# Mutating a helical minibinder against a DUF4403 family protein

Our starting design is a 67-residue minibinder that lays its second and third helices across a surface made largely of strands. The target is a DUF4403 family protein from Chitinophagaceae, possibly a single domain of it. All structures and binding outcomes here are computed, not measured.

Target: MSQSTTFSQRVNELFFGVDISNKSASLLDSLLSIPQLHHSDNGVRQWNLNVAMEMKSDKAWSSRHQFSFSESPLPDLQIEMGTIEVTLGETDSVKKLLNLNWHVQFSDKVSATKYFDKLKQLFGDLATKKKFEKDKDIGNIAQFSTRNPVDTGVRDITLFLGKSPMTNKYQVSLMLGTEFMDE

Starting binder: SEIIEELKSYFKAAKSTDDAEEILKVMKKLMKEYLKTSDEKIKAIISFLLAEVQKLYRKRFIDKDDE

Binder helix 2 sets Met31 against the target's Ile138, Phe160 and Met175, while Lys28 and Lys32 pair with acidic target residues. Helix 3 runs from the target's Arg64 to its Arg147. Each mutant is made from, and compared with, the current lead, initially this design. Mutated positions always belong to the binder, and their contact partners to the target.

## Leu50Gln + Tyr57Phe

Leu50 rests against Met175, and Tyr57 hydrogen-bonds to Gln143. Could these mutations weaken the interaction?

Result: Yes, a large loss is predicted. The mutant cannot be placed reliably. Putting a polar amide beside methionine may be costly, as may removing the tyrosine hydroxyl.

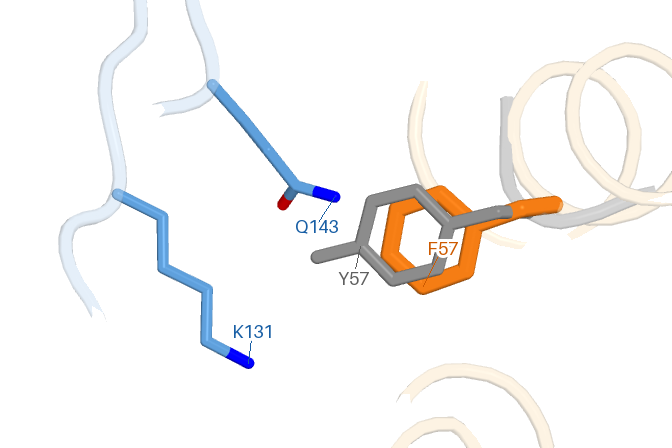
Tyr57Phe, overlaid on the earlier pose, near target Lys131 and Gln143, with the old side chain gray, the new one orange and target residues blue. Dashes in these pictures mark polar contacts in a single prediction; the text follows the consensus of the predictions, so the two can differ.

## Lys43Ala + Leu50Ile

Lys43 grazes Glu85, and Leu50 lies on Met175. If we introduce this pair, should we expect improvement?

Result: No, expect a decline. The pose is again uncertain. Both failed mutants replace Leu50, hinting that its shape matters, though neither isolates it.

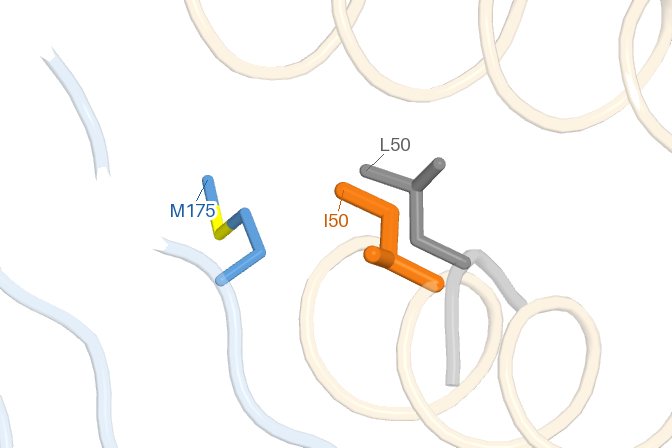
Leu50Ile beside target Met175.

## Leu24Phe + Ile62Glu

Leu24 only skims Lys131, Glu133 and Gln143. Ile62 touches Ser145 and makes a backbone hydrogen bond to Lys129. Would these mutations strengthen the grip?

Result: No, the predicted grip weakens. With no dependable pose, contacts cannot tell us why.

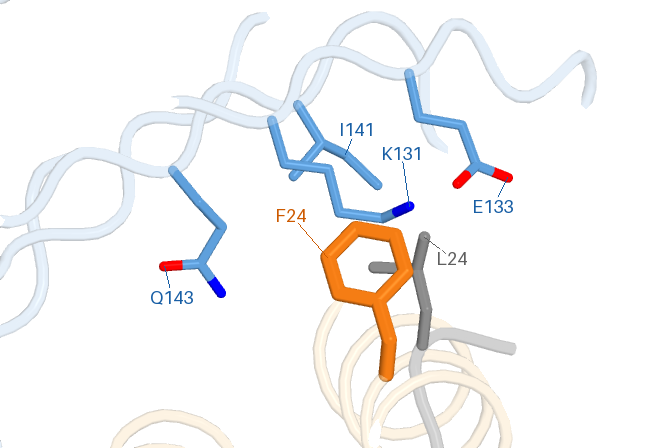
Leu24Phe among target Lys131, Glu133, Ile141 and Gln143.

## Leu24Phe + Lys41Glu + Glu52Lys

Leu24 makes only glancing contacts, Lys41 has no steady partner, and Glu52 sits near the similarly charged Glu54. Is this mutant predicted to improve on the current lead?

Result: Yes, and it becomes the current lead. Phe24 lies against Lys131, Glu133 and Ile141, Lys52 forms a salt bridge with Glu183, and Glu41 finds no lasting partner. Fuller packing and relief of charge repulsion may both contribute.

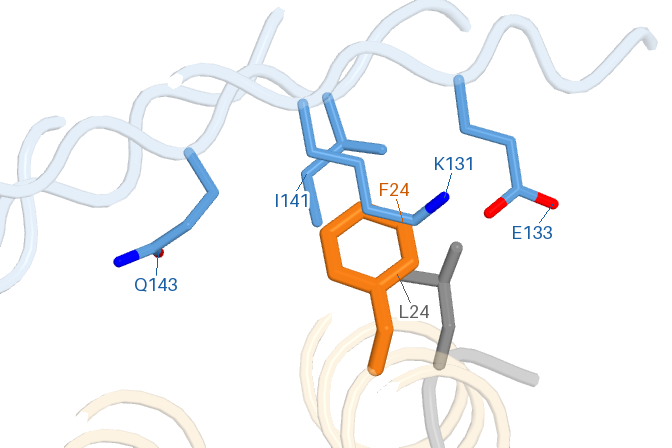
Leu24Phe with target Lys131, Glu133, Ile141 and Gln143.

## Met31Ile + Ala51Ser

Met31 now contacts Phe160 and Met175, and Ala51 touches Gly177. Does this mutant gain or lose affinity?

Result: It gains predicted affinity, and both mutations carry forward. Ile31 meets Ile138 and Phe160, Ser51 touches Met181, and Lys32 recovers its salt bridge to Asp137. A compact, branched side chain may seat helix 2 better on this hydrophobic patch.

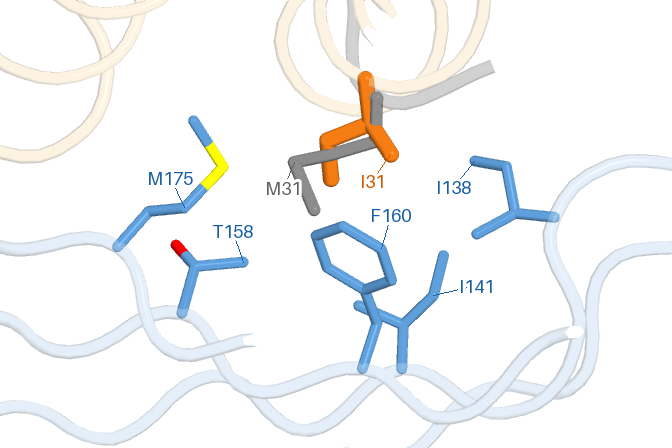
Met31Ile near target Ile138, Ile141, Thr158, Phe160 and Met175.

## Phe24Glu + Ile62Tyr

Phe24 covers Lys131 and Glu133, while Ile62 nestles against Lys129, Ser145, Thr146 and Arg147. Could this pair weaken the interaction?

Result: Yes, it likely weakens it greatly. No trustworthy pose emerges. Glu24 might repel Glu133, and tyrosine might be too bulky at 62.

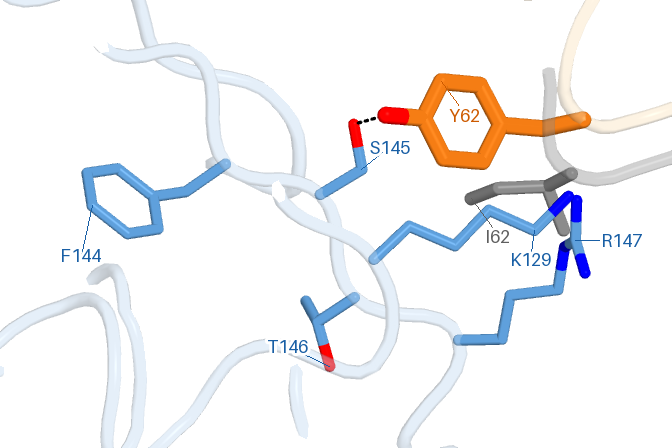
Ile62Tyr near target Lys129, Ser145, Thr146 and Arg147.

## Glu21Asp + Phe48Leu + Leu49Gln

Glu21 pairs with Lys131. Phe48 contacts Asn50, Glu54 and Met181, and Leu49 brushes Asn50. Should we expect these mutations to improve the binder?

Result: No, expect a decline. Asp21 keeps the salt bridge, but Leu48 trades the ring's partners for Leu98, and Gln49 has no steady contact. Losing the broad aromatic surface is a plausible cause.

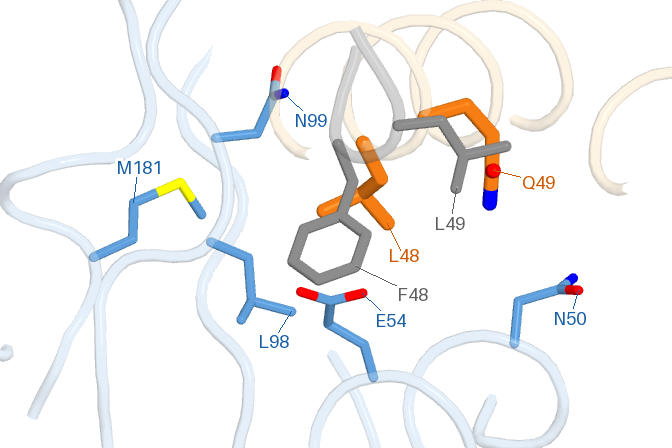
Phe48Leu + Leu49Gln near target Asn50, Glu54, Leu98, Asn99 and Met181.

## Ala44Ser + Phe61Leu

Ala44 touches Arg64, and Phe61 lies along Lys129, Lys130 and Lys131. Would these mutations strengthen the grip?

Result: Yes, modelled binding strengthens, giving a new current lead. Ser44 hydrogen-bonds to Thr87 and makes a backbone hydrogen bond to Asn99, while Leu61 retains only Lys129. The added polar bonds probably outweigh the lost packing and the loss of Glu40's salt bridge to Arg64.

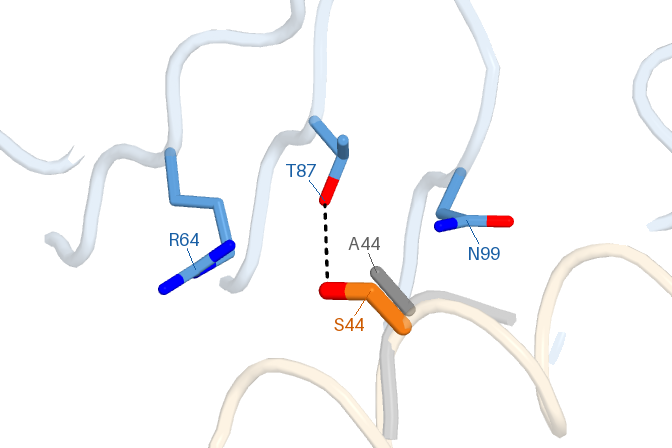
Ala44Ser with target Arg64, Thr87 and Asn99.

## Ser38Asn + Arg58Lys

Ser38 grazes Met166. Arg58 lies against Ser145 and Arg155 and forms a salt bridge with Asp156. Is this mutant predicted to be an improvement?

Result: No, it is a large step backward. Asn38 settles against Met166, while Lys58 shifts its salt bridge to Glu179, and Tyr34 loses its hydrogen bond to Glu85. Charge alone seems insufficient at 58, where arginine's flat guanidinium may be needed to hold Asp156.

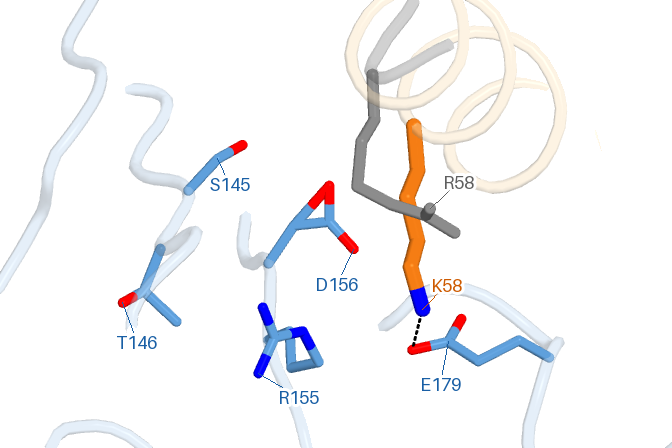
Arg58Lys near target Ser145, Arg155, Asp156 and Glu179.

## Phe24His + Ser51His

Phe24 contacts Lys131, Glu133 and Ile141, and Ser51 now hydrogen-bonds to Thr178. Does affinity rise or fall with these histidines?

Result: Predicted affinity falls sharply. His24 gains hydrogen bonds to Glu133 and Gln143 but loses Ile141. His51 presses on Gly177 and Thr178 without the serine's hydrogen bond, and Gln54 lets go of Gly177. The larger ring may crowd this target loop.

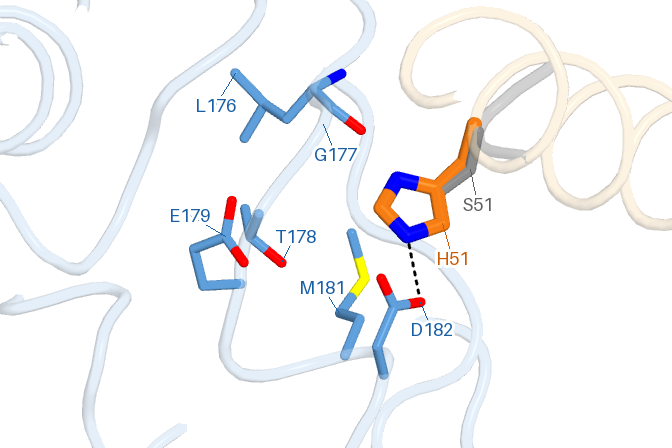
Ser51His beside the target stretch from Leu176 to Asp182.

## Ile31Phe + Glu41Gln

Ile31 sits on Ile138 and Phe160, and Glu41 now rests against Gln46. Could these mutations weaken the interaction?

Result: Yes, a large loss is predicted. Phe31 reaches further, to Ser173 and Met175, but Leu35 loses Phe160 and Lys32 its salt bridge to Asp135. Gln41 scarcely reaches Gln46. The ring may displace helix 2, so extra contacts need not mean a better fit.

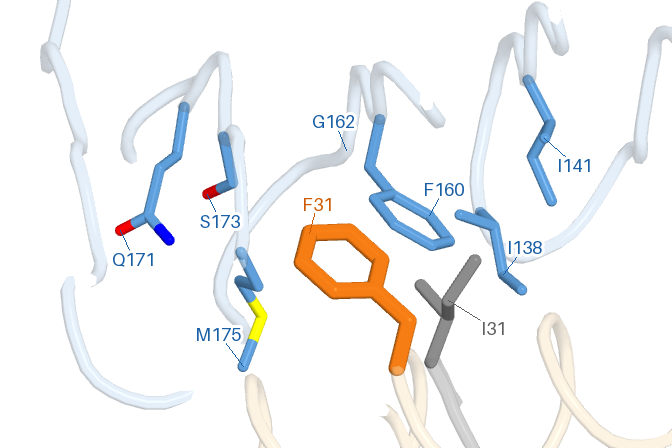
Ile31Phe near target Ile138, Phe160, Ser173 and Met175.

## Tyr57Trp + Leu61Gln

Tyr57 lies against Gln143, and Leu61 against Lys129. If we introduce this pair, should we expect improvement?

Result: No, expect no meaningful change, so the current lead stays. Trp57 keeps Gln143 and spreads over Lys129, Lys130, Lys131 and Ser145, while Gln61 still touches Lys129. This region may simply be tolerant, or the two effects may cancel.

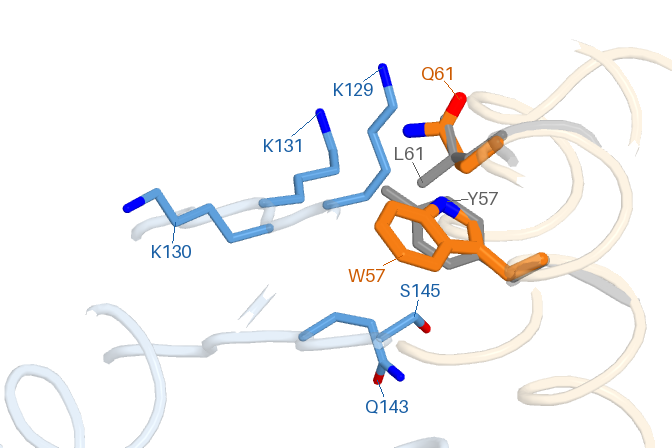
Tyr57Trp + Leu61Gln with target Lys129, Lys130, Lys131, Gln143 and Ser145.

## Ile23Val + Glu40Asp + Ile62Glu

Ile23 has no steady partner, Glu40 sits near the acidic Glu85, and Ile62 contacts Thr128, Ser145, Thr146 and Arg147. Would these mutations strengthen the grip?

Result: No, predicted binding stays roughly level, and none is kept. Val23 remains uninvolved, Asp40 grazes Arg64, and Glu62 keeps only Arg147. Reduced repulsion at 40 might offset lost packing. Glu62 is tolerated here, so the decline of Leu24Phe + Ile62Glu remains unexplained.

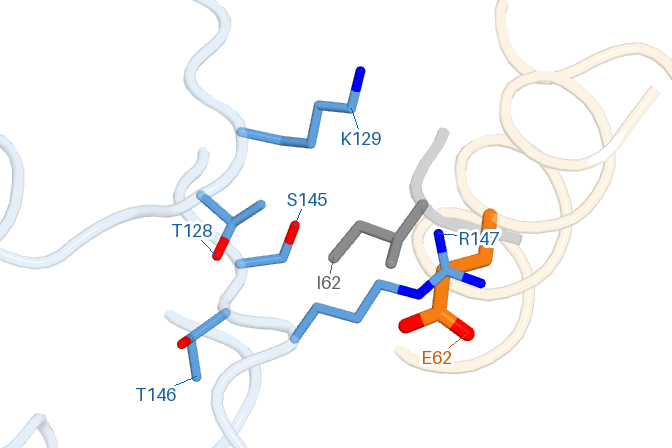
Ile62Glu near target Thr128, Ser145, Thr146 and Arg147.

## Lys32Asn + Glu41Gln + Ile62Thr

Lys32 bridges to Asp135 and Asp137, Glu41 touches Gln46, and Ile62 lies against Thr128 and Ser145 through Arg147. Is this mutant predicted to beat the current lead?

Result: No, it is a step backward. Asn32 retains only Ile138, Gln41 drifts from Gln46, and Thr62 exchanges packing for a hydrogen bond to Arg147. Removing the positive charge facing the aspartates is a likely cost, though Gln41 also appeared in an earlier decline.

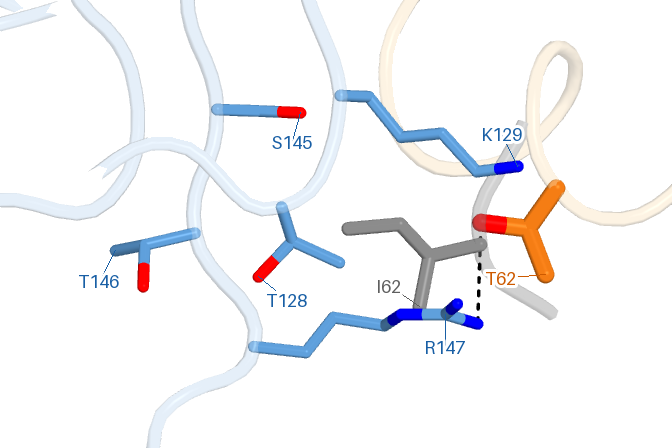
Ile62Thr near target Thr128, Ser145, Thr146 and Arg147.

## Ile31Gln + Asp65Ser

Ile31 contacts Ile138 and Phe160, and Asp65 pairs with Lys129. Does this mutant gain or lose affinity?

Result: It loses a great deal of predicted affinity. Gln31 touches the same residues, but burying an amide against hydrophobic side chains is probably costly. Ser65 also gives up the salt bridge, so blame cannot be divided.

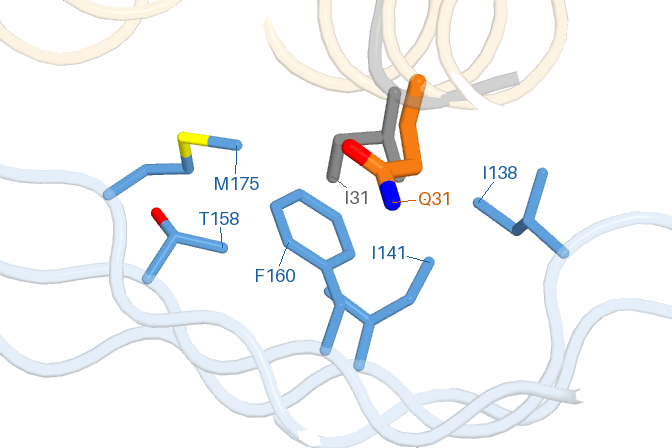
Ile31Gln near target Ile138, Ile141, Thr158, Phe160 and Met175.

## Ser51Gln + Arg58Glu

Ser51 hydrogen-bonds to Thr178, and Arg58 pairs with Asp156. Could these mutations weaken the interaction?

Result: Yes, it likely weakens substantially. Gln51 keeps the hydrogen bond, but Glu58 puts a negative charge beside Asp156. Like Lys58, it loses that salt bridge, which may explain both declines.

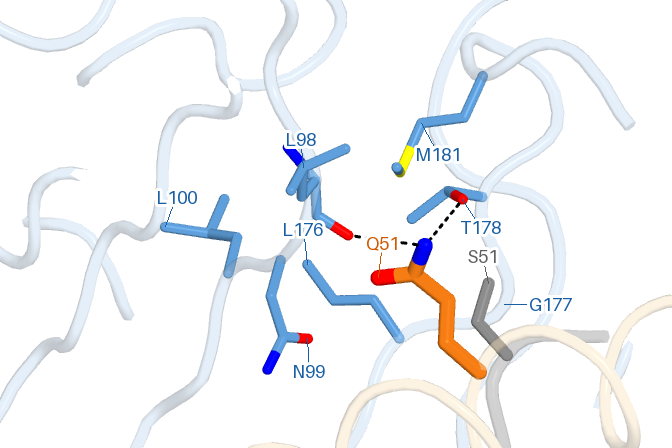
Ser51Gln near target Leu98, Asn99, Gly177, Thr178 and Met181.

## What the target wants

The best design carries Leu24Phe + Met31Ile + Lys41Glu + Ala44Ser + Ala51Ser + Glu52Lys + Phe61Leu. It is predicted to bind far better than the start, with a confidently modelled interface.

Final binder: SEIIEELKSYFKAAKSTDDAEEIFKVMKKLIKEYLKTSDEEIKSIISFLLSKVQKLYRKRLIDKDDE

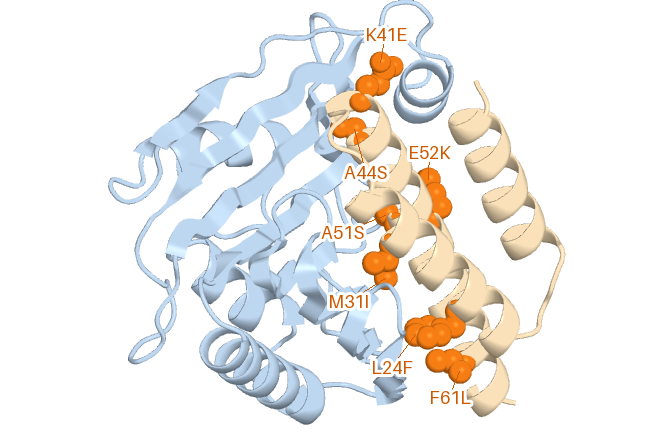
The final complex, with the target pale blue, the binder pale orange and the changed side chains as orange spheres.

Because the mutations came in groups, each preference is an inference. For packing, the predictions favor binder Phe24 over target Lys131, Glu133 and Ile141, a compact hydrophobic Ile31 on Ile138 and Phe160, Phe48 on Asn50 and Glu54, and Leu50 on Met175. They favor small serines at binder positions 44 and 51, hydrogen-bonding to target Thr87 and Thr178.

They also favor matched charges: binder Lys32 facing target Asp135 and Asp137, Lys52 facing Glu54 and Glu179 in the final model, Arg58 facing Asp156, and Asp65 facing Lys129. Binder positions 57 and 61 appear more forgiving. The predictions argue against polar replacements at 24, aromatic or polar ones at 31, larger side chains at 51, and giving up Leu50 or Arg58.